Q: A tyrosine on a short helical stretch of the bacterial flagellar assembly factor FliW sits between the two chains of an antibody Fv. These are the sequences.

Target: MKRYVFIEETAYAPFLWMQSLEDPHLCFVVVNPLEFLASYQIDVKPVEIQSLELSDLSQARILSIVVVREDPALITANLQGPLIINPATCQGKQVVLLTDRYHTRHYILQEAGQLQSEAPDTRGE

Starting Fv: VH: EVQLVESGGGLVQPGGSLRLSCAASGFTSSLYAMTWVRQAPGKGLEWIGYIRLYDGNAYYASWAKSRSTISRDTSKNTVYLQMGSLRAEDMAVYYCARTIPIHPARLDAWGQGTTVTVSS VL: AIRMTQSPSSFSASTGDRVTITCQASESISNELSWYQQKPGKAPKLLIYYASKLQSGVPSRFSGSGSGTDFTLTISSLQPEDFATYYCAQFDTSSPLSIVFGGGTKVEIK

Computed backbone of the complex, before any changes:
């Protein structure tokens, strides 16, 4: 179990920094996926979030980890493994969604505004 | 291809107002932000203001706050600059530019500009 | 408010020369500093962001360096197409955002 702090700066909104308190070199860029994908659906079993003391996701904070690249067209978000956070307890976990609609590398700044990913050619299911 | 096209420039009278448009094509993501920058004849670049596309909040240079409004129309992928109480020093080419907030100093796409002339 | 002073304001140089343009902030600033090229009658074009990061599609002869108050744009071997005016811009990332451009440096080819 690791501890993190979220850093909000007006100039960088809607992006946030998730900084590890244990490792100063470990920091993630995160964003609420609904800011770029209004149709994003979080389909998880209640047991996946039971440790977070949530009764439903309406009270949760949802964030996706972003991989920042020099070329903005190559910036991706992990939509298959969102972070779910209970803001009342400040507890969070990364979960894997039940759906197979999403991947771990979705382009979020593509000029066409569509979800495209570097989907691996693998058979996972 | 990303394109920004400003329009709405022209001749205005002192004390009048302007309404400029910046139409964006080739991108639609609300994760970008847009800025207005102007350049008077023979002068350098001057920032006017900035708007976040995801929530529509706008921020202004101190000289511009009292007489400027930056707004957006997400259905048209367009941002606007309205400015009143125009003076001779407002004569300039007005540019719009795009940035991503992860690197707020990175204005990576610019329009060709629209010219506003203030009569004497 | 932070002021950005560029030097020189203009100069002449020959093809092949190493060119250095400086931008000085009135107080120490973050590395949210960018460099732009503007040719007559055209919009500015981003060259460098975050003080030293090269924008995609910009030739590698351009480089940026510096931190704190002193920032430099270098053109390692000047080409005919580099004849232009260059601007630095500093972004104050504290709330609210503000942007300050330097006064510009005009590079003329002899």
């Amino acid at each position: 179990m690791k501890r993190y702090v979220f850093i909000e700066e007006t100039a960088y909104a809607p992006f946030l920094w998730m900084q590890s308190l244990e490792d100063p070199h470990l920091c993630f860029v995160v964003v609420n996926p609904l800011e770029f994908l209004a149709s994003y659906q979080i389909d998880v079993k209640p047991v996946e979030i039971q440790s977070l003391e949530l009764s439903d996701l309406s009270q949760a904070r949802i964030l996706s980890i972003v991989v920042v690249r020099e070329d903005p067209a190559l910036i991706t978000a992990n939509l298959q493994g969102p972070l779910i956070i209970n803001p009342a307890t400040c507890q969070g976990k990364q979960v894997v969604l039940l759906t197979d609609r999403y991947h771990t590398r979705h382009y979020i700044l593509q000029e066409a505004g569509q979800l495209q990913s570097e989907a691996p050619d693998t058979r996972g299911e | 291809e990303v394109q920004l096209v400003e329009s709405g420039g022209g001749l205005v009278q002192p004390g009048g107002s302007l309404r400029l448009s910046c139409a964006a094509s080739g991108f639609t993501s609300s994760l970008y932000a847009m800025t207005w920058v102007r350049q008077a004849p023979g002068k350098g670049l001057e920032w006017i203001g900035y708007i976040r596309l995801y929530d529509g909040n706008a921020y202004y240079a101190s000289w511009a706050k009292s007489r400027s409004t930056i707004s957006r129309d997400t259905s048209k992928n367009t941002v606007y600059l309205q400015m009143g109480s125009l003076r001779a020093e407002d004569m300039a080419v007005y540019y719009c530019a795009r940035t991503i907030p992860i690197h707020p100093a990175r204005l990576d796409a610019w329009g060709q500009g629209t010219t506003v002339t203030v009569s004497s | 408010a932070i002021r950005m002073t560029q030097s020189p304001s203009s100069f002449s140089a020959s093809t092949g020369d190493r060119v250095t343009i400086t931008c000085q902030a009135s107080e120490s600033i973050s590395n949210e500093l960018s460099w732009y090229q503007q040719k007559p009658g055209k919009a500015p074009k981003l060259l460098i962001y975050y003080a030293s990061k090269l924008q995609s599609g910009v030739p590698s002869r351009f480089s940026g360096s510096g931190s704190g108050t002193d920032f430099t744009l270098t053109i390692s071997s000047l080409q005919p197409e580099d004849f232009a005016t260059y601007y630095c811009a500093q972004f104050d990332t504290s709330s609210p955002l503000s942007i300050v451009f330097g006064g510009g440096t005009k590079v003329e080819i002899k």

What surrounds that tyrosine?

A: Target Tyr12 touches the third loops of both VH and VL and hydrogen-bonds to VL Glu32. The site also includes hydrophobic Phe15, Val68 and Leu109, and acidic Glu35 and Glu70. All structures and binding effects here are computed, not measured. Numbering is sequential along each chain, and residues without a VH or VL label are the target's. Each mutant is built on, and compared with, the best design so far, called the incumbent.

Q: What comes of VH serine 30 to arginine with VH histidine 103 to phenylalanine?

A: The serine hydrogen-bonds to the Glu35 backbone, and the histidine only grazes Val68. The pair is computed to be favorable and becomes the incumbent. VH Arg30 forms a salt bridge with Glu35, while VH Phe103 lies against Val68, Arg69 and Glu70. Charge pairing and fuller packing could both contribute.

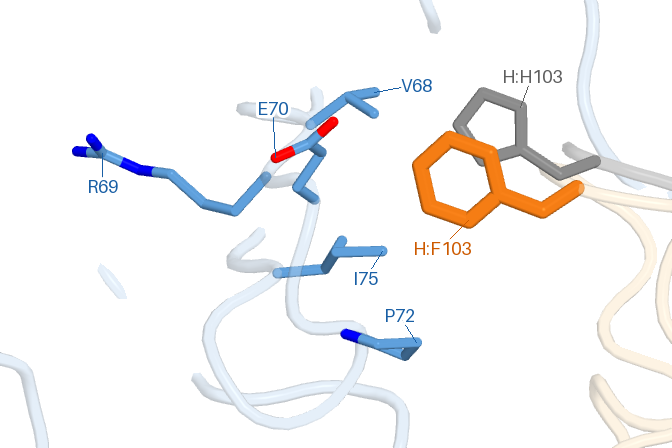
VH histidine 103 to phenylalanine near Val68, Arg69 and Glu70, with the old side chain gray, the new one orange and target residues blue. Throughout, dashed lines are the polar contacts of just the one model drawn; the discussion ignores those that don't recur across predictions.

Q: Take VH tyrosine 32 to phenylalanine, VH proline 104 to arginine and VL glutamate 32 to aspartate.

A: The tyrosine rests on Leu109, while the proline and glutamate both contact Tyr12. The modelled interaction gets weaker. VH Phe32 keeps Leu109 and VH Arg104 pairs with Glu70, but neither that arginine nor the shorter aspartate holds Tyr12. Losing those contacts, plus VH Arg98's salt bridge to Glu111, may outweigh the new pairing.

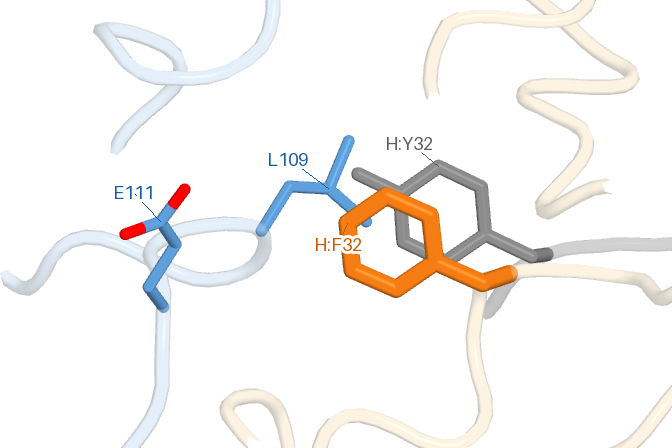
VH tyrosine 32 to phenylalanine, with Leu109 and Glu111.

Q: How about VH tyrosine 32 to aspartate, VL serine 95 to glycine and VL proline 96 to phenylalanine?

A: The tyrosine covers Leu109, the serine makes a backbone hydrogen bond with Ala11, and the proline meets Thr10. This is a predicted loss. Glycine preserves the backbone bond, but the aspartate and phenylalanine only brush the target, and VH Leu31 leaves Leu109. A carboxylate probably suits that hydrophobic spot poorly.

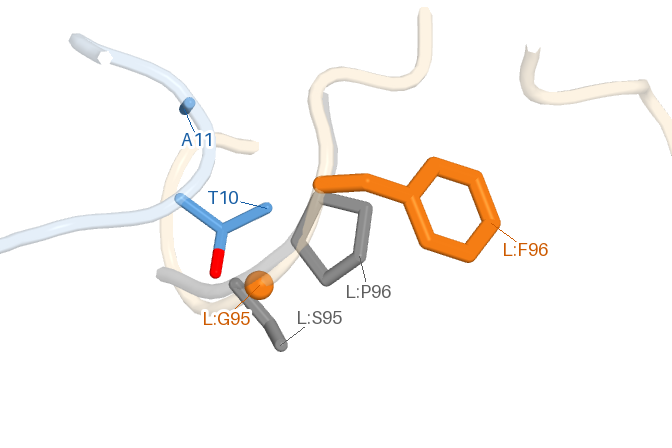
VL serine 95 to glycine and proline 96 to phenylalanine, beside Thr10 and Ala11.

Q: Suppose VH proline 104 to arginine is paired with VL proline 96 to threonine.

A: These prolines sit against Tyr12 and Thr10, respectively. Replacing them is predicted to weaken binding greatly. The mutant has no reliable placement, so its contacts are unknown. Proline restricts the backbone, and removing two may loosen both loops.

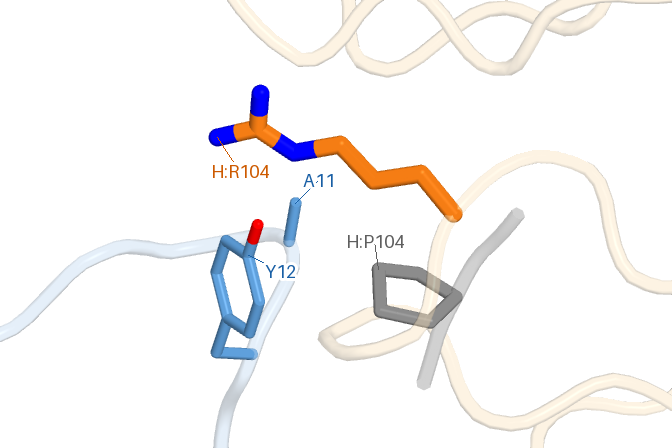
VH proline 104 to arginine, overlaid on the incumbent's pose near Ala11 and Tyr12.

Q: What about VH tyrosine 32 to threonine, VL threonine 93 to tyrosine and VL proline 96 to serine?

A: The original tyrosine contacts Leu109, the threonine Ala11 and Tyr12, and the proline Thr10. A large predicted loss follows, with no trustworthy arrangement of the complex. Both sides of the site are altered at once, so this mutant alone cannot assign the blame.

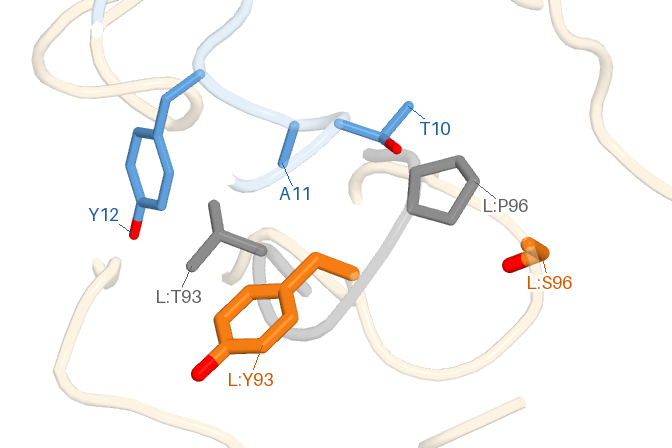
VL threonine 93 to tyrosine and proline 96 to serine, with Thr10, Ala11 and Tyr12.

Q: And VH tyrosine 50 to methionine with VL glutamate 32 to tryptophan?

A: The tyrosine skims Thr10 and Ala11, and the glutamate hydrogen-bonds to Tyr12. The combination is computed to be strongly unfavorable, and its docking is uncertain. Tryptophan lacks the carboxylate that can accept the Tyr12 hydroxyl's hydrogen bond, and it may crowd the ring.

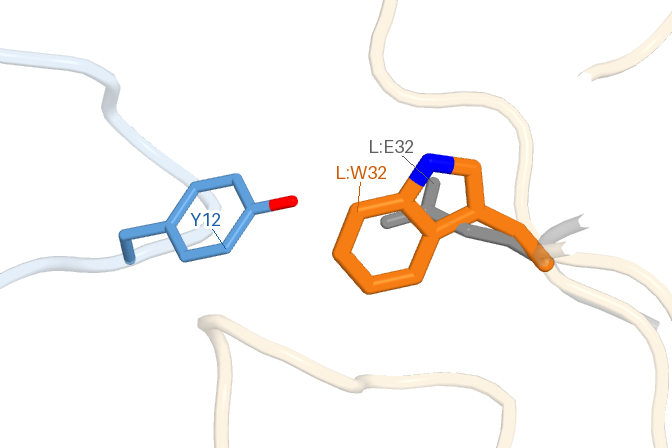
VL glutamate 32 to tryptophan near Tyr12, superimposed on the incumbent's pose.

Q: How do VH leucine 31 to isoleucine and VL serine 94 to glutamate fare?

A: The leucine nestles among Pro14, Phe15, Phe36, Ile108 and Leu109, whereas the serine hardly reaches Glu9. The modelled interaction gets much weaker, leaving no dependable geometry. Isoleucine's branching near the backbone might fit the hydrophobic patch badly, or the glutamate might repel Glu9.

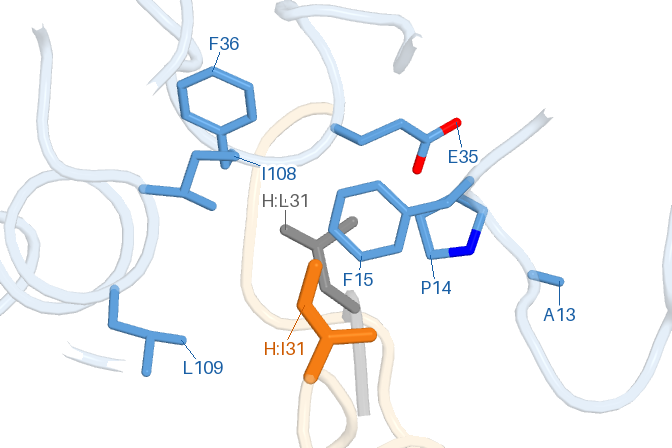
VH leucine 31 to isoleucine among Pro14, Phe15, Phe36, Ile108 and Leu109.

Q: Consider VH tyrosine 54 to isoleucine and VH proline 101 to arginine.

A: The tyrosine spans Ala13, Pro14 and Glu35, and the proline presses on Tyr12 and Phe15. Together the replacements are predicted to weaken binding sharply. No convincing complex emerges, but a long, charged arginine plausibly struggles in the proline's snug aromatic surroundings.

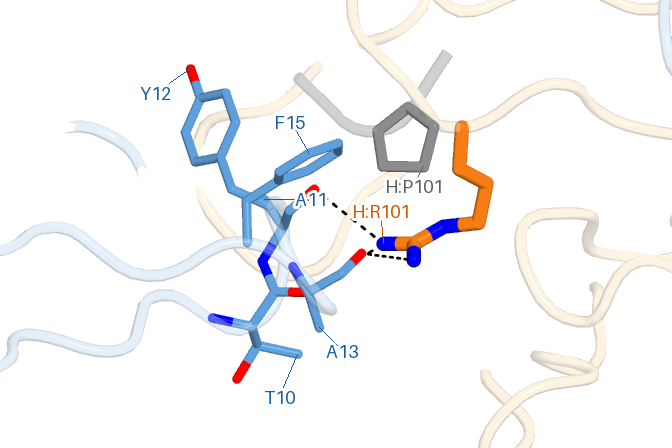
VH proline 101 to arginine, near Tyr12, Ala13 and Phe15.

Q: What if VL threonine 93 to tyrosine and VL proline 96 to serine come without any VH replacement?

A: Again, the threonine touches Ala11 and Tyr12, and the proline Thr10. The result is a predicted loss. VL Tyr93 keeps both contacts and adds a hydrogen bond to Tyr12, but VL Ser96 lets go of Thr10 and VL Ser95 loses its backbone bond to Ala11, perhaps as the loop shifts. The loss is smaller than when VH tyrosine 32 to threonine is included, suggesting that VH Tyr32 matters.

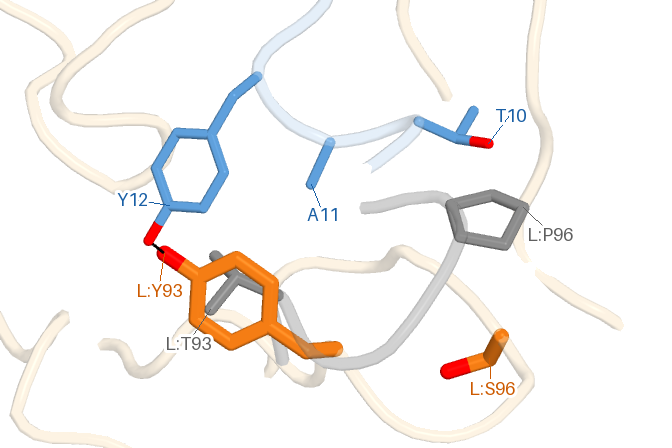
VL threonine 93 to tyrosine and proline 96 to serine, facing Thr10, Ala11 and Tyr12.

Q: Take three in VH: alanine 33 to serine, tyrosine 54 to asparagine and proline 101 to threonine.

A: The alanine has no stable contact. The tyrosine lies over Ala13, Pro14 and Glu35, and the proline against Tyr12 and Phe15. The trio is predicted to strengthen binding and takes over as incumbent. VH Thr101 packs against Tyr12 and Ala13 and hydrogen-bonds to their backbone, while VH Asn54 touches only Pro14 and VH Ser33 stays clear. Proline cannot donate hydrogen bonds, so the threonine offers a plausible explanation, though it is not tested alone.

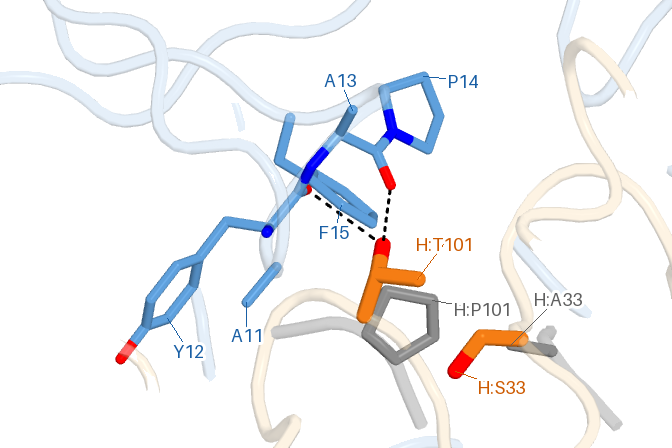
VH proline 101 to threonine and alanine 33 to serine, with Tyr12, Ala13 and Phe15.

Q: What follows from VH proline 104 to serine and VL serine 95 to aspartate?

A: The proline contacts Ala11 and Tyr12, and the serine now just grazes Thr10 and Ala11. These replacements are computed to be unfavorable. VL Asp95 gains a hydrogen bond to Thr10, but VH Ser104 retains only Tyr12 and VH Ile102 slips from Val68 toward Trp17. The proline may help hold that loop in shape.

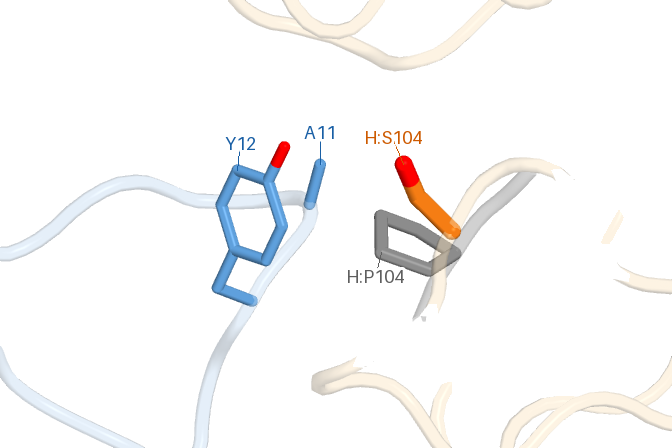
VH proline 104 to serine, beside Ala11 and Tyr12.

Q: And VH arginine 52 to lysine with VL leucine 97 to glycine?

A: The arginine hydrogen-bonds to the Thr10 backbone and leans on Ala13, while the leucine scarcely meets Ala11. The modelled interaction gets stronger, and both replacements join the incumbent. VH Lys52 bonds to the backbone of both Thr10 and Ala13. The glycine makes no lasting contact, but VL Phe91 reaches Ala11 and VL Ser95 bonds to Thr10. Lysine's compact tip may fit better, or glycine may let the VL loop settle.

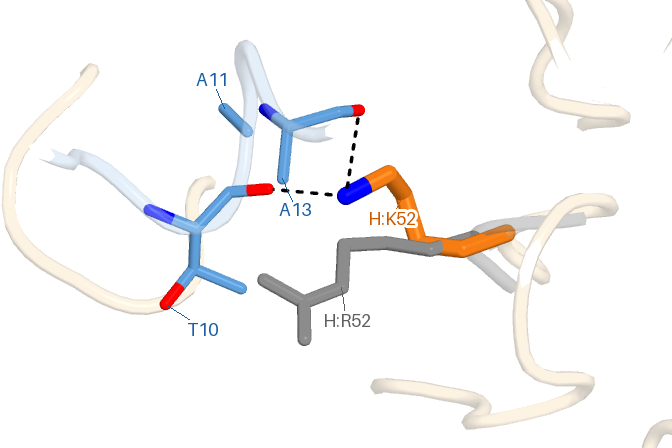
VH arginine 52 to lysine, with Thr10, Ala11 and Ala13.

Q: How about VH threonine 101 to methionine and VH phenylalanine 103 to proline?

A: The threonine bonds to the backbone of Tyr12 and Ala13, and the phenylalanine covers Val68 and Pro72. The predicted loss is large, and the mutant cannot be placed with confidence. Methionine has no hydroxyl and needs more room, while proline removes the aromatic surface and may distort the loop.

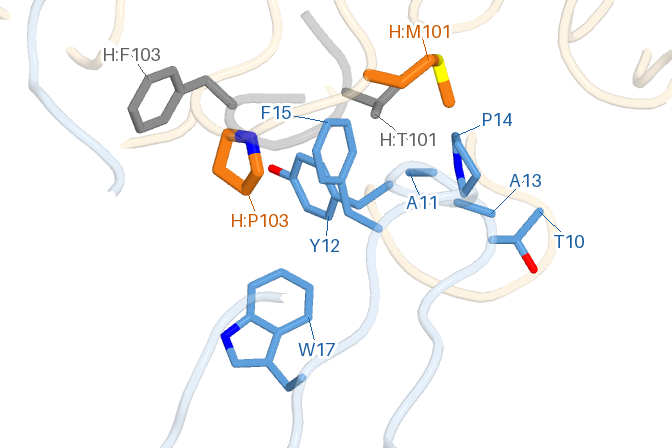
VH threonine 101 to methionine and phenylalanine 103 to proline, near Tyr12, Ala13, Phe15 and Trp17.

Q: Suppose VH threonine 101 to proline accompanies VH proline 104 to arginine and VL proline 96 to threonine.

A: The threonine grips the Tyr12 and Ala13 backbone, and the two prolines touch Tyr12 and Thr10. This is computed to be highly unfavorable. All three positions still pack against the target, but the hydrogen bonds from VH position 101 vanish, as does the one from VL Ser95 to Thr10. Lost polar anchors and looser loops are likely causes.

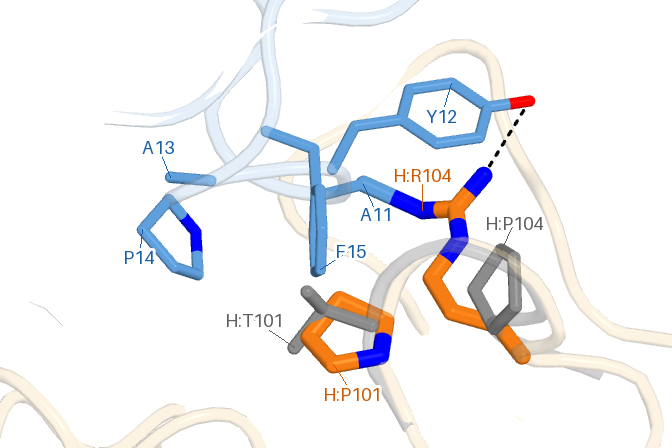
VH threonine 101 to proline and proline 104 to arginine, with Ala11, Tyr12, Ala13 and Phe15.

Q: What do VH phenylalanine 27 to isoleucine and VH tyrosine 50 to methionine do?

A: The phenylalanine has no persistent contact, and the tyrosine only brushes Thr10 and Ala11. Predicted binding is essentially unchanged, so the incumbent stays. VH Ile27 reaches Gly113, VH Met50 stays off the target, and gains and losses elsewhere apparently cancel. Tolerance of methionine here points toward the VL tryptophan as the problem in their earlier pairing, although the background differs.

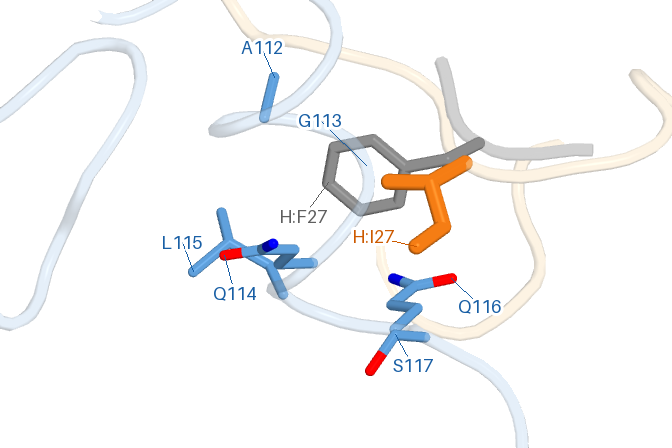
VH phenylalanine 27 to isoleucine, near Ala112, Gly113 and Gln114.

Q: And VH arginine 30 to serine with VH threonine 101 to proline?

A: The arginine pairs with Glu35, and the threonine bonds to the Tyr12 and Ala13 backbone. Restoring both starting residues is predicted to weaken binding. VH Ser30 reaches only the Glu35 backbone, and VH Pro101 packs against Tyr12, Ala13 and Phe15 without hydrogen bonds. The extra packing apparently cannot repay the lost polar interactions.

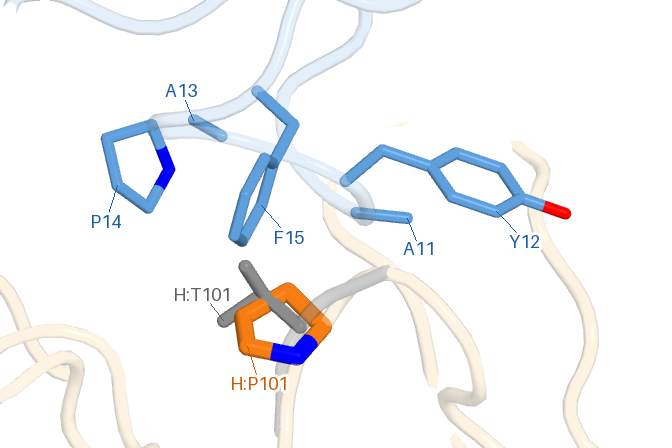
VH threonine 101 to proline, beside Tyr12, Ala13 and Phe15.

Q: Which design is best overall?

A: The incumbent carrying VH Arg30, Ser33, Lys52, Asn54, Thr101 and Phe103, plus VL Gly97. It shows a large predicted gain over the start, with a confidently modelled interface.

Final Fv: VH: EVQLVESGGGLVQPGGSLRLSCAASGFTSRLYSMTWVRQAPGKGLEWIGYIKLNDGNAYYASWAKSRSTISRDTSKNTVYLQMGSLRAEDMAVYYCARTITIFPARLDAWGQGTTVTVSS VL: AIRMTQSPSSFSASTGDRVTITCQASESISNELSWYQQKPGKAPKLLIYYASKLQSGVPSRFSGSGSGTDFTLTISSLQPEDFATYYCAQFDTSSPGSIVFGGGTKVEIK

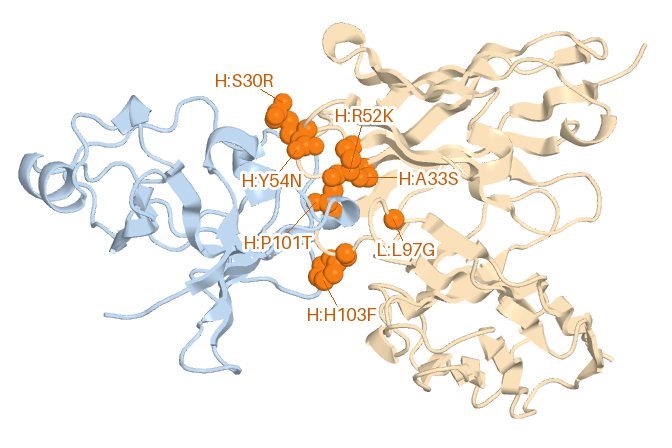
The whole final complex, with the target pale blue, the binder pale orange and side chains that differ from the start as orange spheres.

Q: What does FliW want from a binder?

A: The predictions favor hydrogen-bond donors for the target backbone between Thr10 and Ala13, supplied by VH Lys52 and a small VH Thr101. They favor flanking Tyr12 with VH Pro104, VL Thr93 and the carboxylate of VL Glu32. Hydrophobic and aromatic side chains cover the rest: VH Leu31 on Phe15 and Ile108, VH Tyr32 on Leu109, and VH Ile102 and Phe103 around Val68. Positive charges meet the acids, VH Arg30 at Glu35 and VL Lys53 at Glu70.

The predictions disfavor long side chains at VH 101, small polar ones at VH 32, replacing VL Glu32, and removing VH Pro104 or VL Pro96. Because every mutant combines replacements, these individual preferences remain inferences.